Designing a minibinder against a bacterial DUF1285 domain-containing protein

The target, a DUF1285 domain-containing protein, had this sequence: MTEEQQWSFPLSEGELLPCGIVIDREGDWYYQGSRMHRADIVSHLCQHLGRDESSGLYIIQMGKQRCYLEVEDTPLVITGVLHTAEREGDKPEQLLLAIKHLETRESLDPESLWIGEQNVLYCRVMEGGIPARFLRPAYYQLAEFIQEDKEQNRFYLSLGGKRFYIGINPG

The starting binder, a helical chain of 63 residues, had this one: VEKKIRKFMEELIEELEEEARKMGNKKLFEKIEKLKRKMKKGEDLKSILFALIKLYLKVFKFN

Structure prediction before any mutation:
């Protein structure tokens, strides 16, 4: 396949060209089939991840330039979960997410959790716009806060004295 | 934040210039110089960084 064929869009979307980047199920980035090894470059691109509303494609947008990504499952993955509890005041308990390629941790939105195929856990990050797959180590860390409601035959996240029931969201 | 972005851009430029020298690639030098001029003119740093990253990936895609 030529590079020109990879950048083609339907005519209604003619300005948006491919990045030539694939993100696999583990969150690893490949440029034209080769693993991207330079972590600082991946991090800089990852900070500019977004979603094009008209096409539904995931994109990198930096300034006036943008391109779309090929994503096998989710463009971001969760590599770890850190529990923080404030001793004082009105601040609620929170679970901080370590997101692959990003340095800043993000607080989990418990209502965004869902269970996909093969019991893989997902959430939404970056202001609720980007889905993220929990990798296995992060899944086990999160599972410490998951309990079963046997009366409803459902699982929930127990956080801050509240129950956040985890839905089955088709992928 | 701008200071960190400029430092990162300078690192990419140094690596690209060294590779261009090893290859004897005058066209690559010209592309690098064009981007350096855009930096001095005060054009959008994020767009220039994106262009530098694209150039870097194209040059080093097999490393």
């Amino acid at each position: 396949m030529t590079e020109e064929q990879q950048w083609s869009f339907p005519l209604s979307e003619g300005e948006l060209l491919p990045c030539g980047i694939v993100i696999d199920r583990e969150g690893d980035w490949y440029y034209q089939g080769s693993r991207m090894h330079r972590a600082d470059i991946v991090s800089h691109l990852c900070q500019h991840l977004g979603r094009d509303e008209s096409s539904g494609l995931y994109i990198i947008q930096m300034g006036k330039q943008r391109c779309y990504l090929e994503v096998e499952d989710t463009p971001l993955v969760i590599t770890g979960v850190l529990h923080t509890a404030e001793r004082e005041g009105d601040k609620p308990e929170q679970l901080l997410l370590a997101i692959k390629h990003l340095e800043t941790r993000e607080s989990l939105d418990p209502e965004s959790l869902w269970i996909g195929e093969q019991n893989v856990l997902y959430c939404r990050v970056m202001e609720g716009g980007i889905p993220a797959r929990f990798l296995r180590p992060a899944y086990y860390q999160l599972a410490e806060f998951i309990q079963e409601d046997k009366e409803q035959n459902r699982f929930y996240l127990s956080l801050g004295g509240k129950r956040f029931y985890i839905g089955i969201n088709p992928g | 934040v701008e200071k960190k972005i400029r430092k990162f851009m300078e690192e990419l430029i140094e690596e690209l210039e060294e590779e261009a020298r090893k290859m004897g690639n005058k066209k690559l030098f010209e592309k690098i110089e064009k981007l350096k001029r855009k930096m001095k003119k005060g054009e959008d740093l994020k767009s220039i960084l994106f262009a530098l990253i694209k150039l870097y990936l194209k040059v080093f895609k097999f490393n």

The target's site combined a helix (D40, I41, H44, L45), strand residues (Y31, I60, M62, Q65, C67) and loops carrying M36, R38 and K64. The binder laid its third helix across this partly hydrophobic surface, while its first helix contributed F8 and a salt bridge from E15 to target R38.

All structures and outcomes here were computed, not measured. Each trial made several replacements at once in the best binder so far, called the reference, so no single replacement's effect was isolated.

Trial 1 made F8→W and F50→I. F8 had rested on target D40, I41 and H44, and F50 on target L45, I60, M62, Q65 and C67. This binder was predicted to stick far worse than the reference, and it could not be placed reliably. The larger ring or the β-branched isoleucine may have fitted poorly.

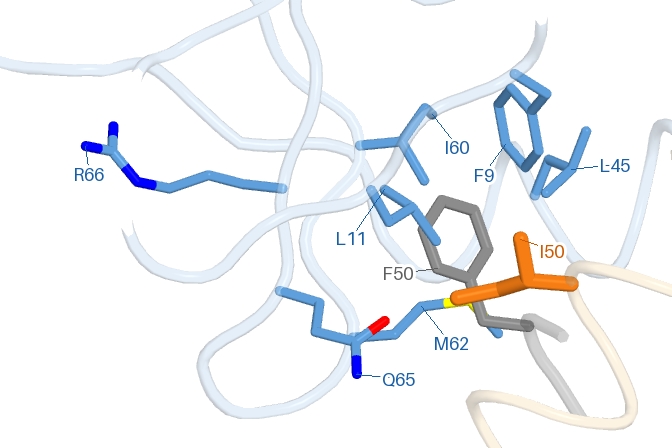
F50→I near target L45, I60 and M62, with the old side chain gray, the new one orange and target residues blue. The close-ups each come from a single predicted structure, whose polar contacts are dashed; some don't hold up in repeat predictions, and the text doesn't count them.

Trial 2 combined F50→A with L57→M and K61→A. L57 had touched target Y31 and M36, and K61 target Y31 and S34. The set seemed unfavorable to modelled binding. M57 kept its partners, but A61 only grazed its own, and A50 reached just target W7 and M62. The alanines probably buried too little surface.

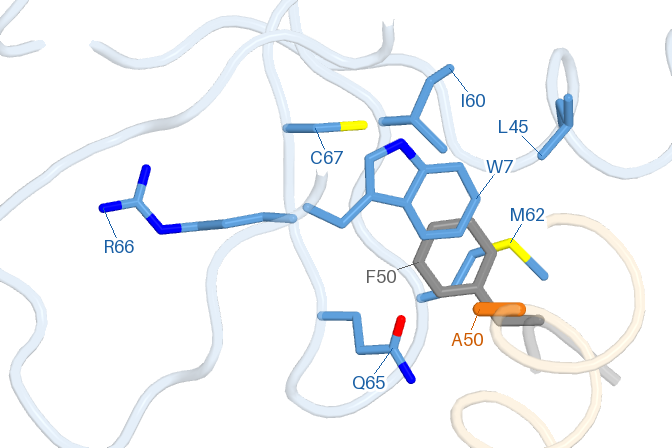
F50→A near target W7, M62 and Q65.

Trial 3 made S47→A, A51→Q and L57→I. S47 had hydrogen-bonded to target K64 and Q65, and A51 had brushed the latter. Affinity was expected to decrease. A47 and Q51 lay against target Q65 without hydrogen bonds, and I57 lost target M36. Either loss could have mattered.

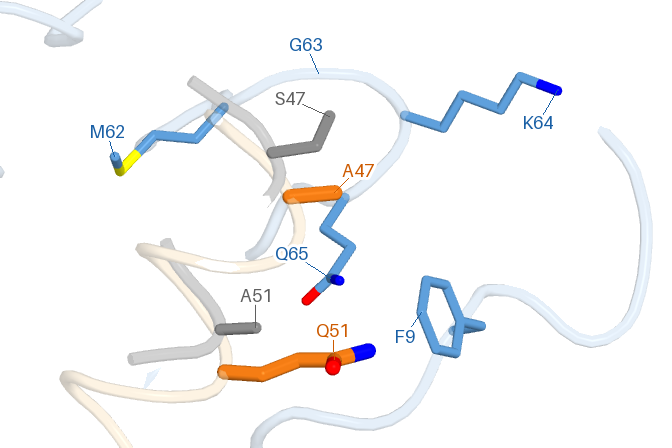
S47→A and A51→Q near target K64 and Q65.

Trial 4 made I53→L, L57→M and N63→Q. I53 had sat against target I41 and L45, while N63 had skimmed target H37. Their computed effect was to weaken binding. No dependable pose emerged, leaving no contacts to explain why.

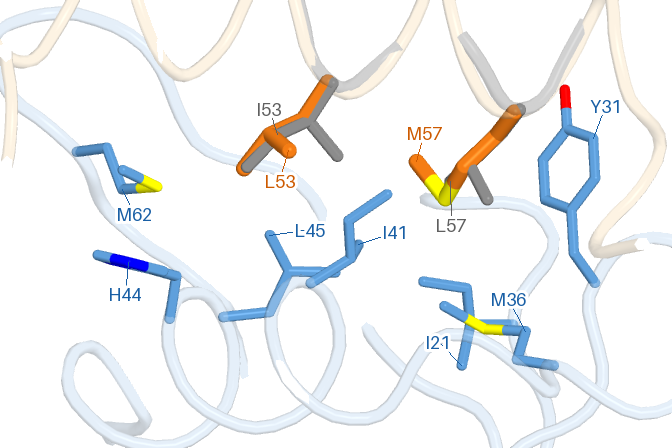
I53→L and L57→M, laid onto the reference pose, near target Y31, M36, I41 and L45.

Trial 5 made E11→A, L12→Y and S47→E. E11 had been near the like charge of target D40, and L12 had grazed target R38 and I41. The variant was predicted to hold less well, and its placement was uncertain. Crowding by tyrosine or glutamate may have outweighed any relief from repulsion.

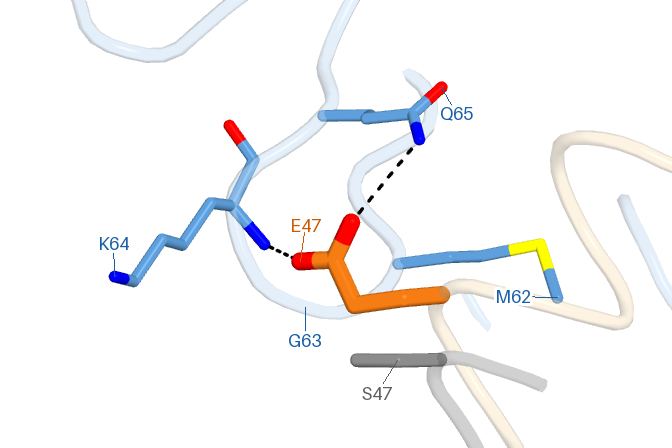
S47→E near target K64 and Q65.

Trial 6 made S47→G, F50→L and L55→N. S47 and F50 had both engaged target Q65, whereas L55 had no regular partner. The combination appeared favorable to predicted binding and became the reference. G47 formed a backbone-to-backbone hydrogen bond with target M62, and L50 lay on target M62 and Q65. Binder D44 and Y56 gained packing against target K64 and R38, respectively. Smaller side chains plausibly let the two backbones approach.

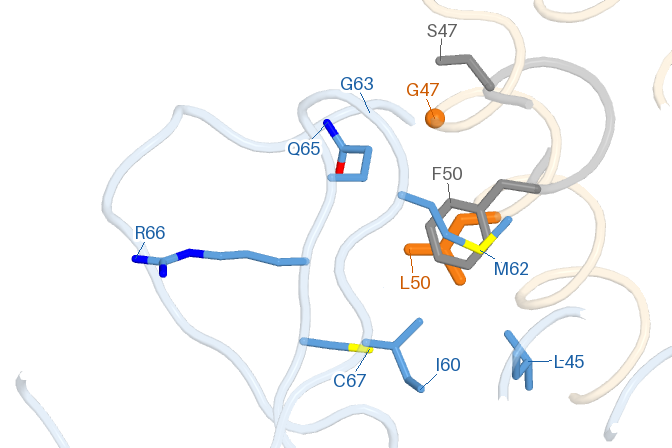
F50→L and S47→G near target M62, G63 and Q65.

Trial 7 made K31→N, K46→F and L57→T. K31 had no lasting contact, K46 had leaned on target M62, and L57 on target Y31 and M36. Affinity was expected to fall sharply, and no trustworthy pose was found. Small, polar threonine may have been a poor substitute on that hydrophobic patch.

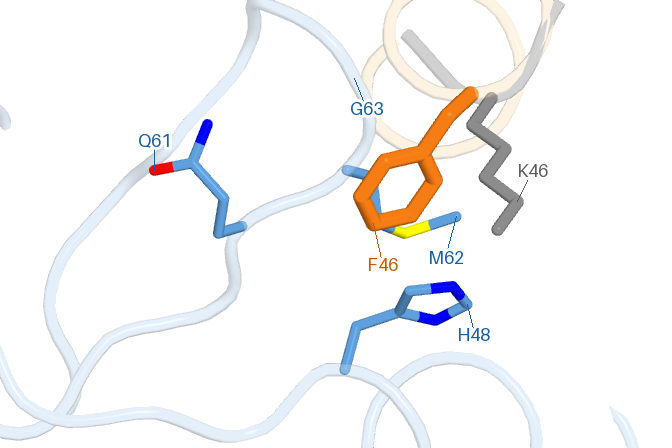
K46→F, laid onto the reference pose, near target H48 and M62.

Trial 8 made K27→R, K34→S and I53→S. Only I53 had a steady partner, target L45. The replacements greatly weakened modelled binding and left the pose unresolved, perhaps because serine could not cover that leucine.

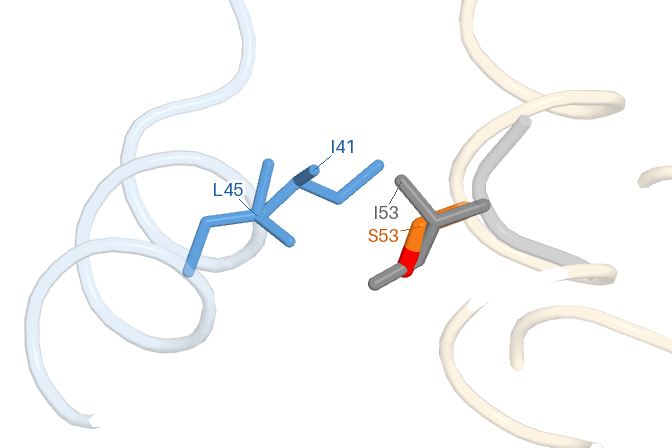
I53→S near target I41 and L45.

Trial 9 made K46→Y, beside target M62, and N63→L, where asparagine had skimmed target R35, H37 and R38. This binder was predicted to stick far worse. Y46 kept target M62 and added H48, but binder D44 lost its packing on target K64, and L63 stayed peripheral. The ring may have disturbed the neighboring binder loop.

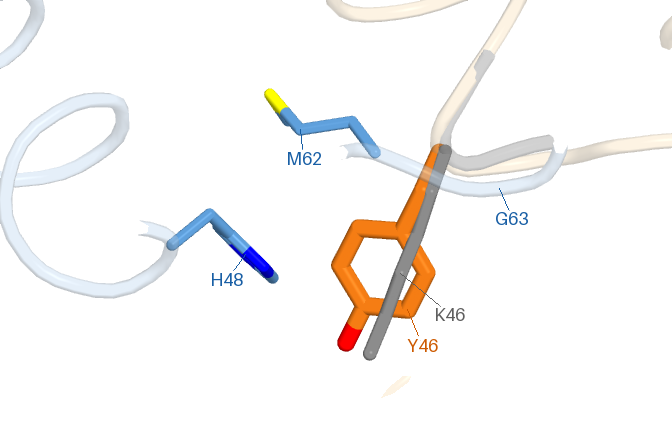
K46→Y near target H48 and M62.

Trial 10 made L35→Y, K46→A and N63→G. Of these, only K46 had a firm contact, with target M62. The set seemed unfavorable to computed binding. A46 still touched that methionine, while Y35 and G63 had no steady partners, so the contacts explained little.

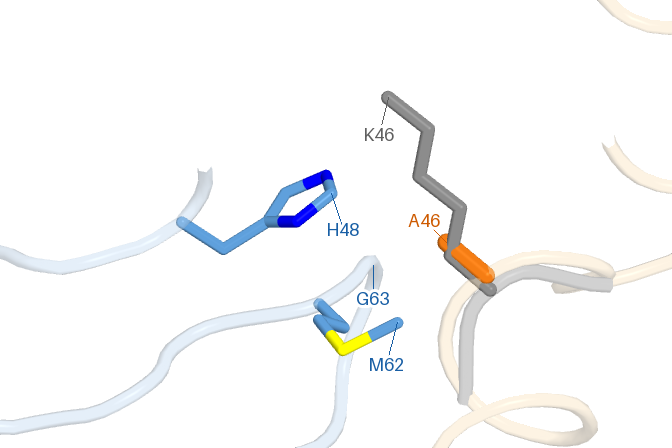
K46→A near target H48 and M62.

Trial 11 made V59→A and F62→G. V59 had no regular contact, and F62 had only brushed target S34. Affinity was expected to increase, and this design became the reference. A59 remained unengaged, while G62 lightly met target Y31, R35, M36 and H37. Removing bulk perhaps helped the binder's tail settle, though no firm new contact supported this.

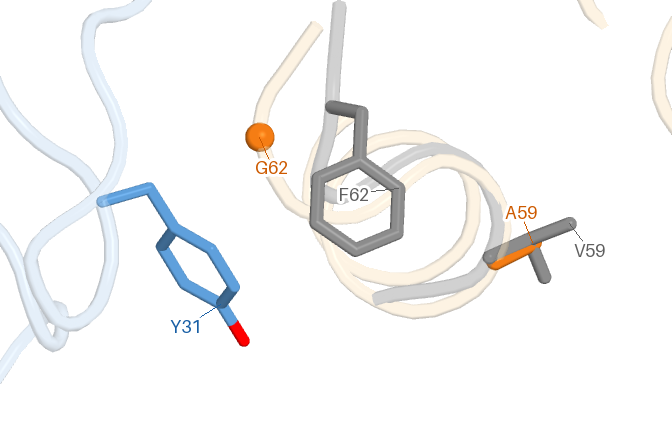
F62→G and V59→A near target Y31, with the old binder laid onto the new pose.

Trial 12 made K46→E, A51→M and N63→Q. K46 had rested on target M62, A51 had no steady partner, and N63 had grazed target H37 and R38. The replacements strengthened predicted binding and were carried forward. E46 retained target M62, M51 reached target Q65, and binder L49 gained target H44, while Q63 stayed marginal. The added packing was a plausible cause.

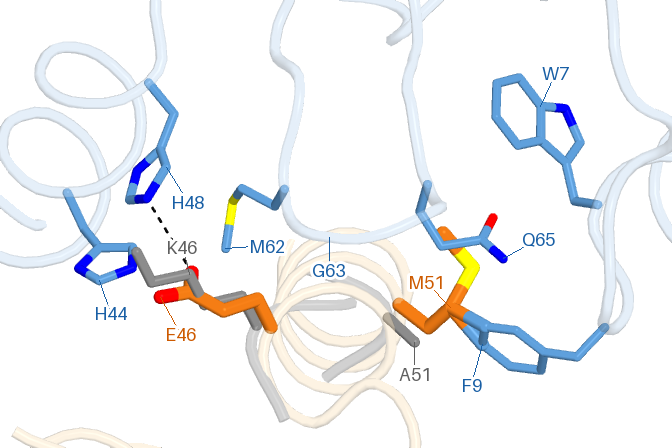
K46→E and A51→M near target H44, M62 and Q65.

Trial 13 made F8→T, L35→A and L57→M. F8 had covered target D40, I41 and H44. The variant was predicted to hold far less well. T8 hydrogen-bonded to target D40 and H44 but left I41, and M57 kept its partners. Binder K4 and E11 gained salt bridges, yet D44 lost target G63 and K64. New polar contacts apparently did not repay those losses.

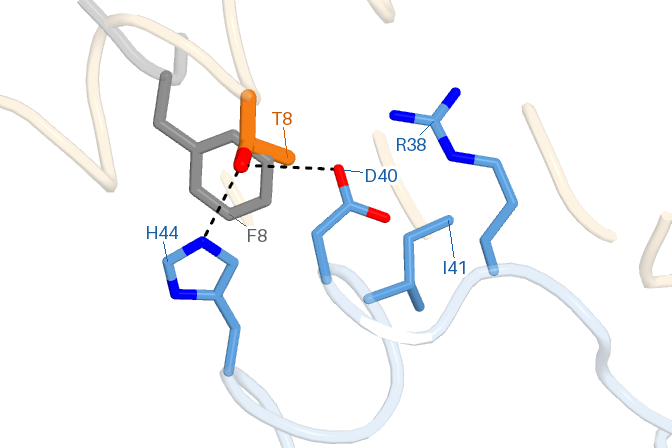
F8→T near target D40, I41 and H44.

Trial 14 made L35→E, K38→M and Y56→K. Only Y56 had been engaged, hydrogen-bonding to target R38 and lying against it and I41. The set appeared highly unfavorable to modelled binding, with no reliable pose. Lysine would have removed the ring and could have repelled the arginine.

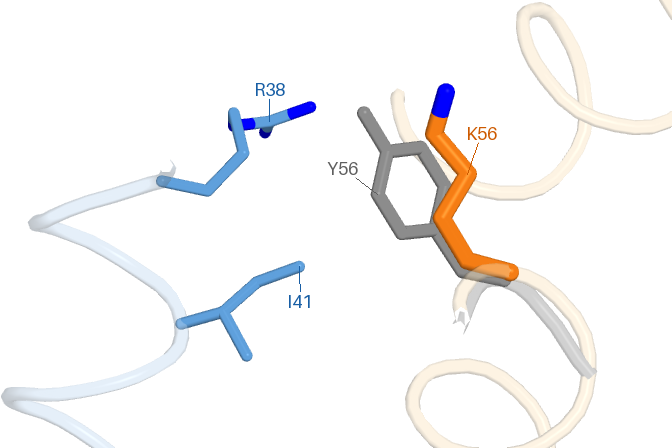
Y56→K, laid onto the reference pose, near target R38 and I41.

Trial 15 made D44→W, L49→Y and K54→F. D44 had held target G63 and K64, L49 target H44 and M62, and K54 target C67. Affinity was expected to drop steeply. The binder shifted: W44 lacked a steady partner, Y49 met target H44 and H48, and F54 reached a patch including target L11 and I21. Binder G47 lost its hydrogen bond. The bulky rings likely forced a poorer seating.

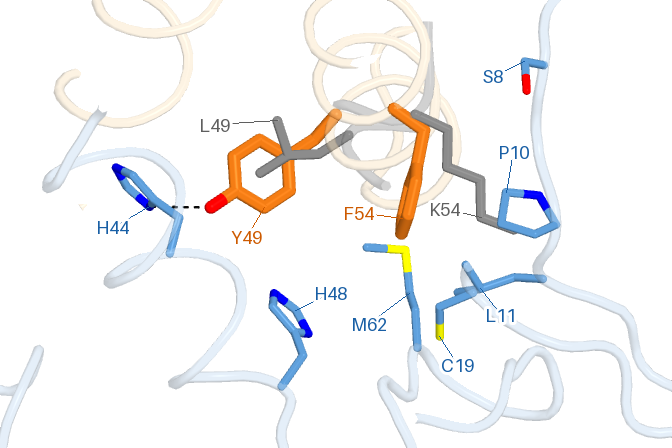
K54→F and L49→Y near target L11, H44 and H48.

Trial 16 made F8→R, K31→A and L50→F. F8 had lain along the target helix, and L50 on target M62 and Q65. The computed effect was weaker binding. R8 kept only target H44, now with a hydrogen bond, and F50 added target R66 and C67. However, binder G47 and Y56 lost their hydrogen bonds, suggesting that the restored ring may have propped the chains apart.

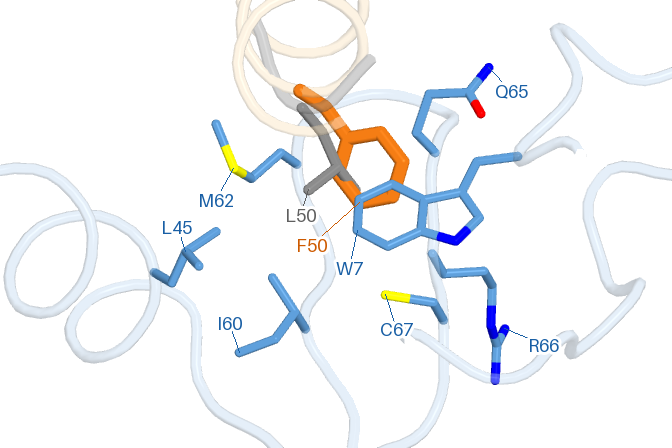
L50→F near target M62, Q65, R66 and C67.

Trial 17 made K54→P, L57→I and K58→L. K54 had touched target C67, and K58 had grazed target Y31. This binder was predicted to stick far worse. All three new residues met target Y31, but binder M51 lost target Q65. Proline, which cannot donate a backbone hydrogen bond, may have distorted the third helix.

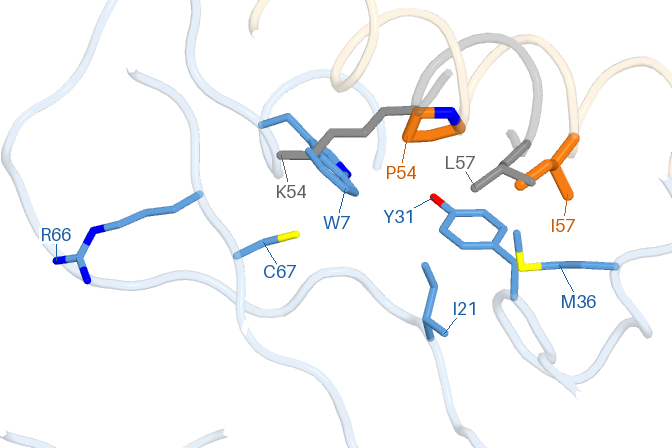
L57→I and K54→P near target Y31, M36 and C67.

The best design came from trial 12 and carried K46→E, S47→G, F50→L, A51→M, L55→N, V59→A, F62→G and N63→Q. It was predicted to bind far better than the start, with a confidently modelled interface.

Its sequence was: VEKKIRKFMEELIEELEEEARKMGNKKLFEKIEKLKRKMKKGEDLEGILLMLIKNYLKAFKGQ

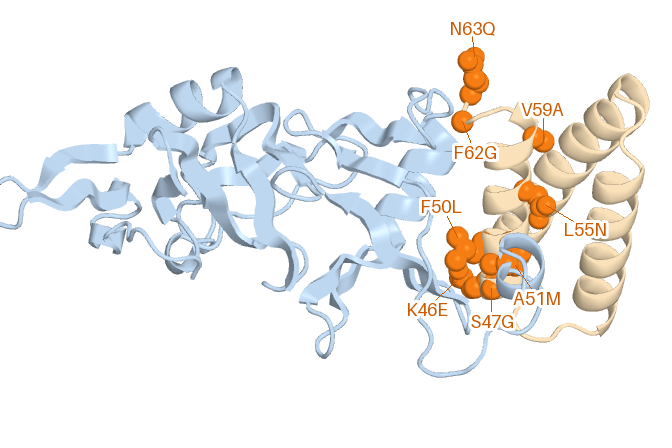
The final complex, with the target pale blue, the binder pale orange and side chains differing from the start as orange spheres.

Taken together, the predictions favored a close approach to target M62 through Q65. On the binder, this meant glycine at 47 and aspartate at 44 for hydrogen bonds to the target backbone, with E46, L49, L50 and M51 packing around them. They also favored keeping phenylalanine at 8 against the target helix, isoleucine at 53 on target L45, lysine at 54 on target C67, and leucine at 57 on target Y31 and M36. Target R38 was paired with the binder's acidic E15 and aromatic, hydrogen-bonding Y56, and small residues suited binder positions 59 and 62.

The predictions disfavored combinations that put aromatic rings at binder positions 44, 46, 49 or 54, polar residues at 8, 53 or 57, lysine at 56, or proline in the third helix. Extra contacts were a poor guide to predicted binding when the binder lost its hold around target M62 and K64.